Engineer: The target is a WYL domain-containing protein from Bacillota: MRIISKPIEMIAWFPTKNQPRPLRFRIQQPDESYQVVQVHRVQEVRKERLAGIDSFVFRCESEIDNQLQLYELKYLIRECRWLLYKM

The starting nanobody, numbered sequentially, is: QVQLVESGGGLVQAGGSLRLSCVVSGSVSSNYLYGWYRQAPGKQRELVAAIDSDGDTYYVDSVKGRFTISKDNAKKTVYLQMNSLKPEDTADYFCNLIEGGRGGPDVWGQGTQVTVSS

Computed backbone of the complex, before any changes:
């Protein structure tokens, strides 16, 4: 998978003590429309610290554009921001 | 070990109401999220509403004000009250459970069909 690191808007569940669970996100297209992606399955979650930045990385699977896609989402813990990380 | 069984779907006229039930069997952790999802033919399964262990709720914009998710812990049942139904609400409706803590697969029910005629 290639690193993309594109900022995205995310609906996620934040349990009291655990990593968040991404549920659905959207990606703005060049024509300013949005593509909604439902997070169909989270296969793995890892906590990661790179260059002093703490994050959760989620290995996910969804149907995107009628194709089954594997991708990674990243949650930047201090910034409270989500990225479409790898695809 | 956890199983979800949906019921309450059917055929209804536009403007009508249905109440879906999701009966939960097995042990569920104290930290959870229940969701109702729907899938229309040829479309992706999409989140509709969710309720967590604290009773906090979420709704997608297309159903806000019309649908209400609730739970009855004593009956181990999650409900979706659907009012002011539109033909666009026609779909298979699925109950989902996510438990907080360690990773693991979601639990899904088999679904219940809702058909809204115009």
């Amino acid at each position: 998978m290639r690193i993309i690191s594109k900022p995205i808007e995310m609906i996620a569940w934040f349990p009291t003590k655990n990593q968040p669970r991404p549920l659905r996100f959207r990606i703005q297209q060049p024509d300013e429309s949005y593509q909604v992606v439902q997070v169909h399955r989270v296969q793995e979650v890892r906590k990661e610290r790179l260059a002093g930045i703490d994050s959760f990385v989620f290995r996910c699977e969804s149907e995107i554009d009628n194709q089954l896609q594997l991708y990674e989402l990243k949650y930047l813990i201090r910034e409270c921001r989500w990225l479409l990380y790898k695809m | 070990q956890v199983q979800l069984v949906e019921s309450g779907g059917g055929l209804v006229q536009a403007g009508g109401s249905l109440r879906l039930s999701c009966v939960v069997s097995g042990s569920v952790s104290s930290n959870y999220l229940y969701g109702w999802y729907r899938q229309a033919p040829g479309k992706q399964r999409e989140l509709v509403a969710a309720i967590d262990s604290d009773g906090d709720t979420y709704y997608v914009d297309s159903v806000k004000g019309r649908f209400t998710i609730s739970k009855d812990n004593a009956k181990k049942t999650v409900y979706l009250q659907m009012n002011s139904l539109k033909p666009e609400d026609t779909a298979d409706y699925f109950c989902n459970l996510i438990e907080g803590g360690r990773g693991g697969p979601d639990v899904w029910g088999q679904g219940t069909q809702v058909t809204v005629s115009s």

Analyst: All structures and binding outcomes here are computational predictions, and none has been measured.

Engineer: After Gly100Ala in CDR3, how well does the nanobody bind?

Analyst: Better than before, by prediction. Gly100 only grazes target Trp13 and Asn18, whereas alanine packs against Trp13 and Pro15. Its methyl group probably supplies nonpolar surface for those rings. This mutant becomes the template for further mutations.

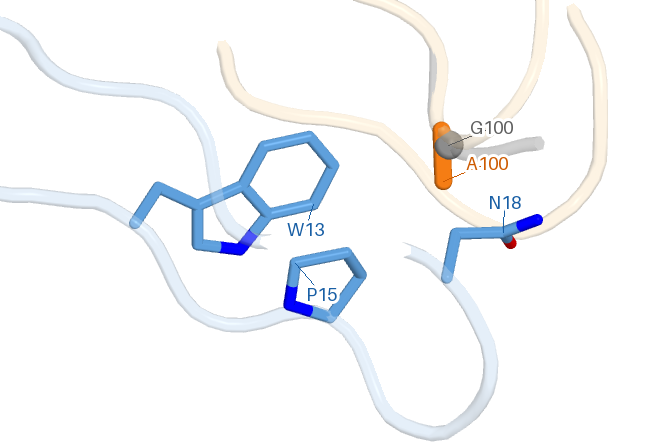
Gly100Ala beside target Trp13, Pro15 and Asn18, with the old side chain gray, the new one orange and target residues blue. Only one of the repeated predictions is pictured each time, with dashes for its possible hydrogen bonds; the discussion ignores those that don't recur across predictions.

Engineer: Would you expect Tyr58Ser in CDR2 to destabilise the complex?

Analyst: Yes, severe destabilisation is predicted. Tyr58 rests against target Ile11, and with serine no reliable binding pose emerges. Serine is probably too small and polar to replace the ring. The template keeps tyrosine.

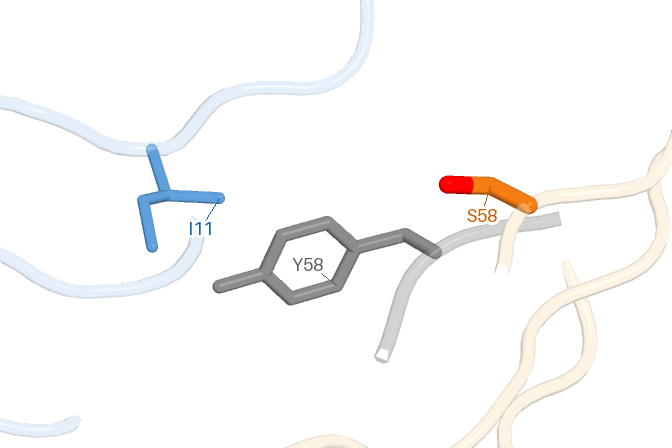
Tyr58Ser with target Ile11.

Engineer: Is Tyr32Phe in CDR1 affinity-enhancing, affinity-reducing or neutral?

Analyst: Neutral, as modelled. Either ring only brushes target Trp13, so the hydroxyl seems to contribute little. The mutation is not carried forward.

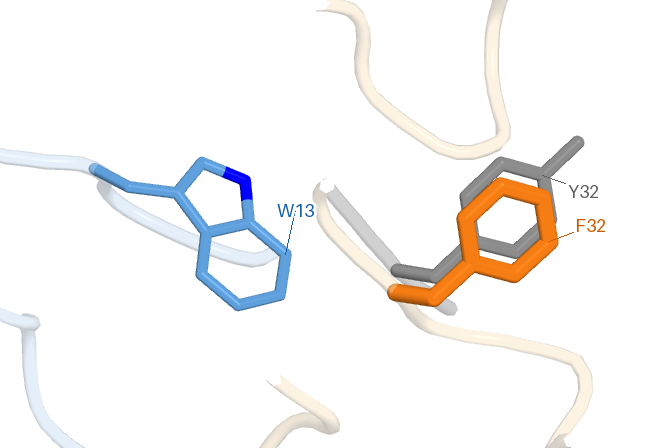
Tyr32Phe with target Trp13.

Engineer: How well does Tyr58Arg/Ala100Ser bind?

Analyst: It is predicted to bind far less well than the template and is dropped. Tyr58 lies against target Ile11, and Ala100 against target Trp13 and Pro15, but the mutant cannot be placed with confidence. Polar replacements may suit these nonpolar partners poorly, though their effects cannot be separated.

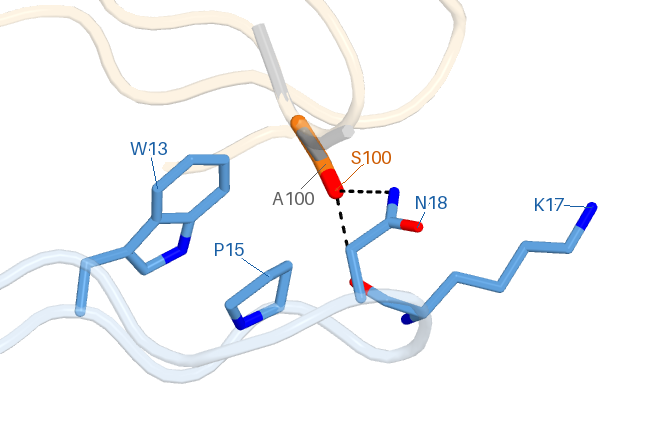
Ala100Ser with target Trp13, Pro15, Lys17 and Asn18.

Engineer: Would Asp56Asn/Ile98Tyr destabilise the complex?

Analyst: No, it is expected to be much more stable. In CDR3, Ile98 packs against target Trp13 and Arg21. Tyrosine keeps both, reaches Val42 and hydrogen-bonds to Gln19. Binder Asp52 gains packing and a hydrogen bond with target Trp13, while binder Tyr58 leaves target Ile11. Position 56 in CDR2 has no consistent contact before or after, so the larger, hydrogen-bonding ring is a plausible explanation, but neither mutation is tested alone. Both enter the template.

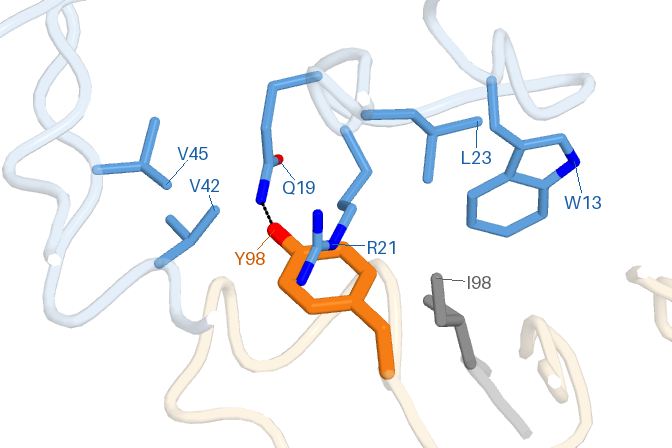
Ile98Tyr with target Trp13, Gln19, Arg21 and Val42.

Engineer: How would you classify Leu33Ile/Pro105Leu?

Analyst: Strongly affinity-reducing in the prediction, so the template stands. Leu33 in CDR1 contacts target Trp13, and Pro105 in CDR3 contacts target Arg41. The mutant has no dependable pose. Altered branching could spoil the first fit, or losing proline could loosen the loop.

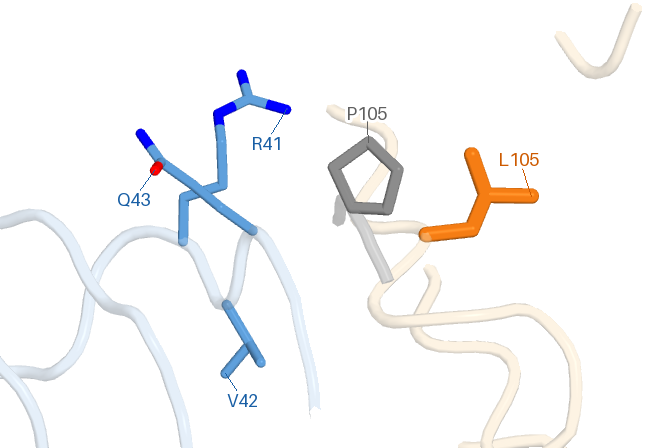
Pro105Leu with target Arg41, Val42 and Gln43.

Engineer: After Asp52Asn/Asp106Pro, how well does it bind?

Analyst: Far less well, by prediction, with no convincing pose. Asp52 in CDR2 hydrogen-bonds to target Trp13. Asp106 in CDR3 forms a salt bridge with target Arg21, and hydrogen-bonds to Arg41 through its own backbone and to the backbone of Val42. Both mutations remove a negative charge, and proline also lacks a backbone NH, so either could be responsible. Neither is kept.

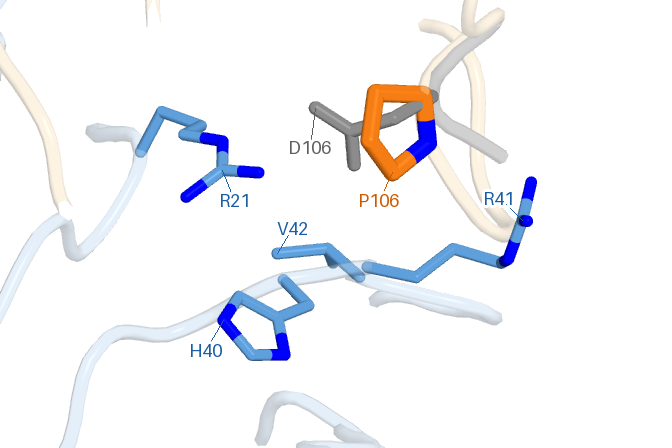
Asp106Pro laid onto the template's pose, with target Arg21, His40, Arg41 and Val42.

Engineer: Would you expect Gly103Met in CDR3 to destabilise the complex?

Analyst: Yes, it is computed to be less stable. Gly103 skims target Gln19 and the stretch from Val42 to Val45. Methionine adds packing and a backbone-to-backbone hydrogen bond with Val45. However, binder framework residues Arg45 and Leu47 lose their backbone hydrogen bonds to target His40 and Gln38, respectively. Although other bonds form, the rearrangement may cost more than it gains. Glycine stays.

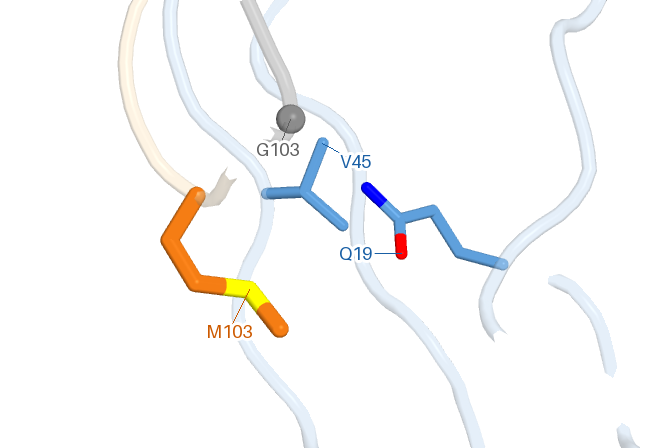
Gly103Met with target Gln19 and Val45.

Engineer: Is Ala100Phe enhancing, reducing or neutral for affinity?

Analyst: Strongly enhancing, as modelled. In the template, Ala100 touches target Trp13, Pro15 and Asn18, and its backbone hydrogen-bonds to Gln19. Phenylalanine retains all of this and reaches target Arg21. Binder Ala50 and Tyr58 also settle against target Trp13, although binder Tyr98 loses its contacts with Trp13 and Gln19. The broad ring probably fills this site better, since tryptophan, proline and arginine all pair well with aromatic faces. Phe100 joins the template.

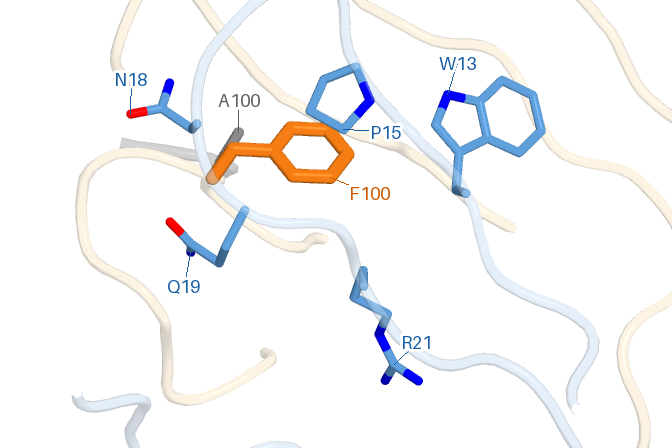
Ala100Phe with target Trp13, Pro15, Asn18, Gln19 and Arg21.

Engineer: How well does the nanobody bind after Phe100Ile?

Analyst: Predicted binding is much weaker. Isoleucine still meets target Trp13, Pro15 and Asn18, but loses Arg21 and the bond to Gln19. Binder Ala50 and Tyr58 also come away from target Trp13. Hydrophobicity alone seems insufficient without the ring's shape and reach, and phenylalanine stays.

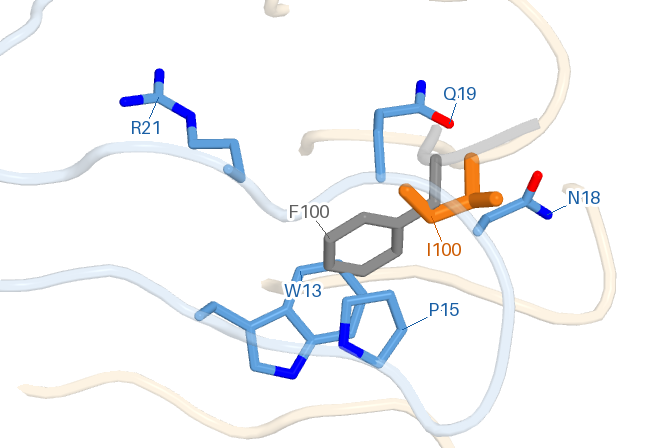
Phe100Ile with target Trp13, Pro15, Asn18, Gln19 and Arg21.

Engineer: Would Gly104Phe in CDR3 destabilise the complex?

Analyst: Yes, greatly, according to the prediction. Gly104 lightly touches target Val42 and Gln43, while phenylalanine packs against Glu44. Meanwhile binder Phe100 loses target Asn18 and Gln19, and binder Asn31 loses its hydrogen bond to the target's Lys17 backbone. The added bulk probably displaces the loop. The template is unchanged.

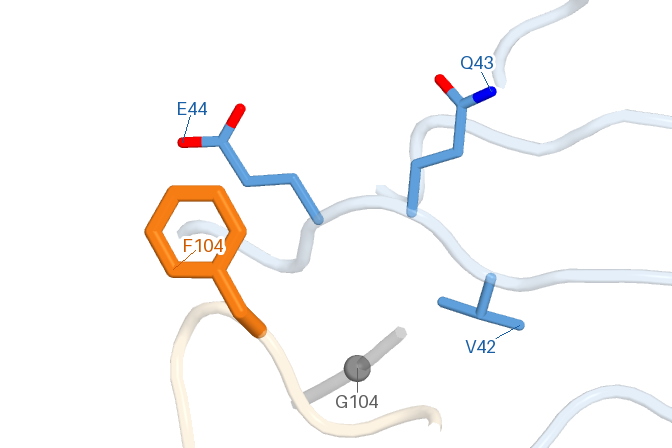
Gly104Phe with target Val42, Gln43 and Glu44.

Engineer: How would you classify Leu33Ile/Asp52Ala?

Analyst: Sharply affinity-reducing, as computed, and it is set aside. Both original residues pack against target Trp13, and Asp52 also hydrogen-bonds to it, which alanine's side chain cannot do. No trustworthy pose remains. The fit around that tryptophan probably suffers, but neither mutation can be singled out.

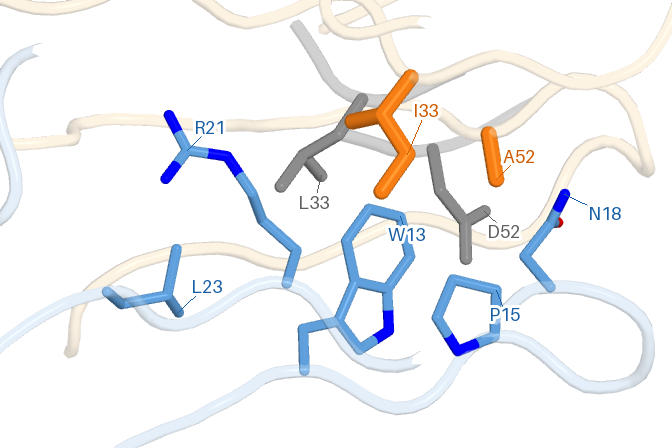
Leu33Ile/Asp52Ala with target Trp13, Pro15, Asn18, Arg21 and Leu23.

Engineer: After Phe100Gln, how well does it bind?

Analyst: Much less well, in the prediction. Glutamine hydrogen-bonds to target Gln19 and keeps Trp13 and Asn18, but gives up Pro15 and Arg21. Binder Ala50 and Tyr58 again lose target Trp13. New polar bonds apparently cannot repay the lost aromatic packing, so Phe100 remains.

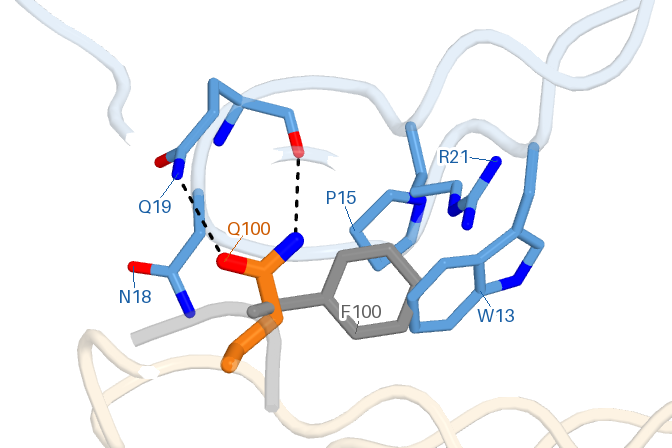
Phe100Gln with target Trp13, Pro15, Asn18, Gln19 and Arg21.

Engineer: Would you expect Asn56Thr/Tyr98Val to destabilise the complex?

Analyst: Yes, a large loss of stability is expected. Thr56 packs against target Trp13, which asparagine only grazes. Val98 holds target Arg21 but loses Val42, and binder Phe100 loses its bond to target Gln19. Valine's shorter reach may matter, though the paired change leaves that uncertain. Neither mutation is adopted.

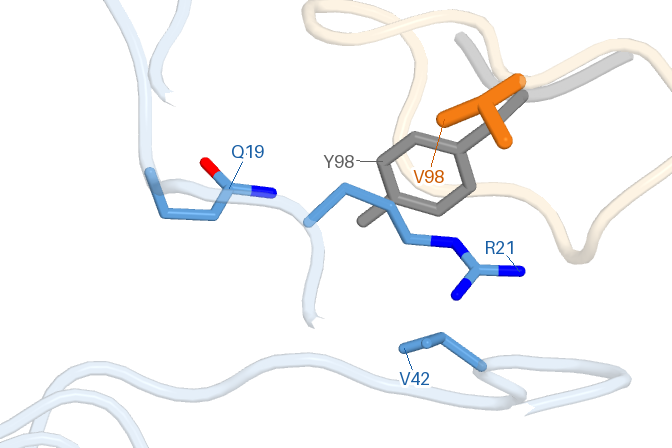
Tyr98Val with target Gln19, Arg21 and Val42.

Engineer: Is Gly104Asn/Asp106Gly enhancing, reducing or neutral?

Analyst: Strongly reducing for predicted affinity, with no credible pose. Gly104 has little target contact, whereas Asp106 engages target Arg21, Arg41 and Val42. Glycine at 106 cannot form the salt bridge, and asparagine at 104 might crowd the loop. The template keeps both original residues.

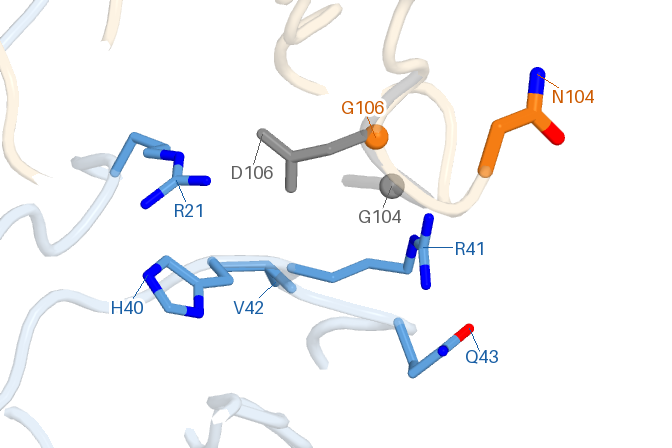
Gly104Asn/Asp106Gly laid onto the template's pose, with target Arg21, Arg41, Val42 and Gln43.

Engineer: How well does Tyr98Ser bind?

Analyst: Far less well than the template, as modelled. Tyr98 spans target Arg21 and Val42, and the serine mutant cannot be positioned reliably. A short side chain probably leaves that space empty. Tyrosine is retained.

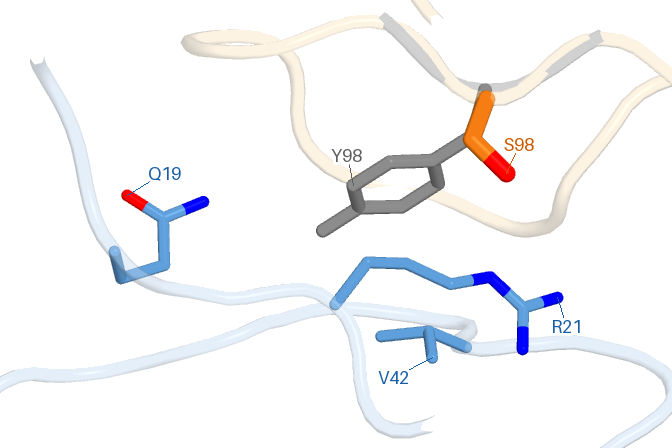
Tyr98Ser laid onto the template's pose, with target Gln19, Arg21 and Val42.

Engineer: Would Asp52Phe destabilise the complex?

Analyst: Yes, severely, by prediction. Asp52 both touches and hydrogen-bonds to target Trp13, while the mutant yields no clear binding arrangement. Phenylalanine cannot accept that bond and may be too bulky here. Aspartate stays.

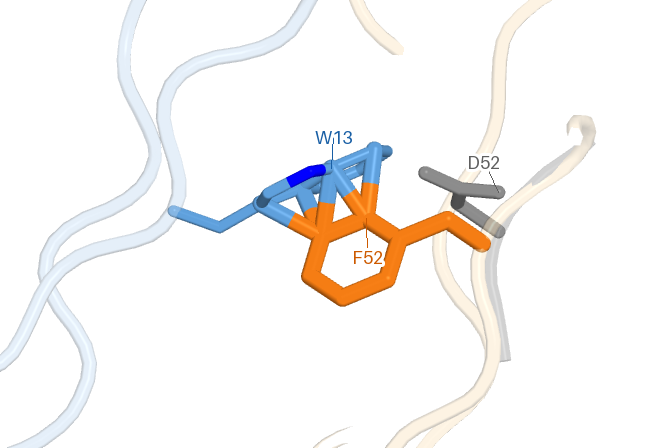
Asp52Phe with target Trp13.

Engineer: How would you classify Tyr58Trp?

Analyst: Neutral for predicted affinity. In this template Tyr58 lies against target Trp13, and tryptophan does the same. Either aromatic ring seems adequate, so the template keeps tyrosine.

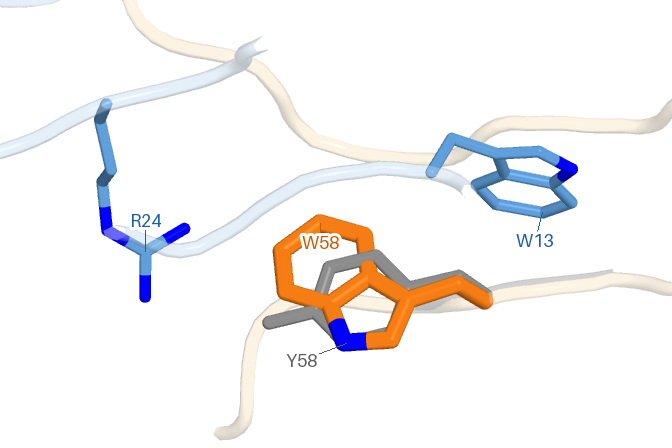
Tyr58Trp with target Trp13 and Arg24.

Engineer: After Asp106Thr, how well does the nanobody bind?

Analyst: It is expected to bind far less well, and its pose is uncertain. Asp106 pairs with target Arg21, leans on Arg41 and hydrogen-bonds to the Val42 backbone. Threonine can form hydrogen bonds but has no charge, which suggests that the carboxylate matters. Asp106 is kept.

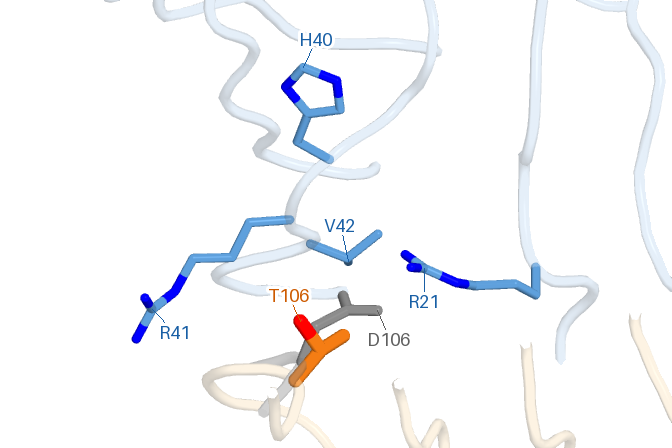
Asp106Thr with target Arg21, His40, Arg41 and Val42.

Engineer: Which design is best overall?

Analyst: The template carrying Asp56Asn/Ile98Tyr/Gly100Phe, which is predicted to bind far better than the starting nanobody and has a confidently modelled interface.

Its sequence is: QVQLVESGGGLVQAGGSLRLSCVVSGSVSSNYLYGWYRQAPGKQRELVAAIDSDGNTYYVDSVKGRFTISKDNAKKTVYLQMNSLKPEDTADYFCNLYEFGRGGPDVWGQGTQVTVSS

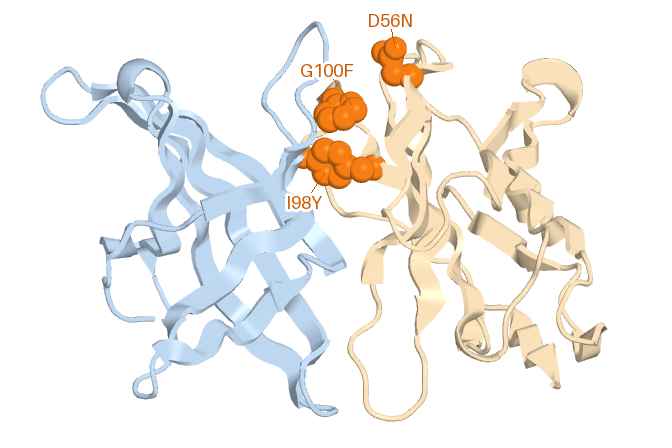
The final complex, with the target pale blue, the binder pale orange and side chains that differ from the start as orange spheres.

Engineer: What does this target want from a binder?

Analyst: The predictions favor a close fit around target Trp13 and Arg21. In CDR3, that means phenylalanine at 100 against target Trp13, Pro15, Asn18 and Arg21, tyrosine at 98 spanning target Arg21 and Val42, and aspartate at 106 for the salt bridge. Target Trp13 is further surrounded by binder Leu33, Ala50, the hydrogen-bonding Asp52 and an aromatic residue at 58. Binder framework residues 44 to 47 and Trp108 add contacts along the target strand around Gln38 and His40.

The predictions disfavor replacing the rings at binder positions 58, 98 and 100 with nonaromatic side chains, removing the aspartates at 52 and 106, or putting bulk on Gly103 and Gly104. A new local contact appears to be a poor trade when it disturbs the backbone hydrogen bonds elsewhere in the interface.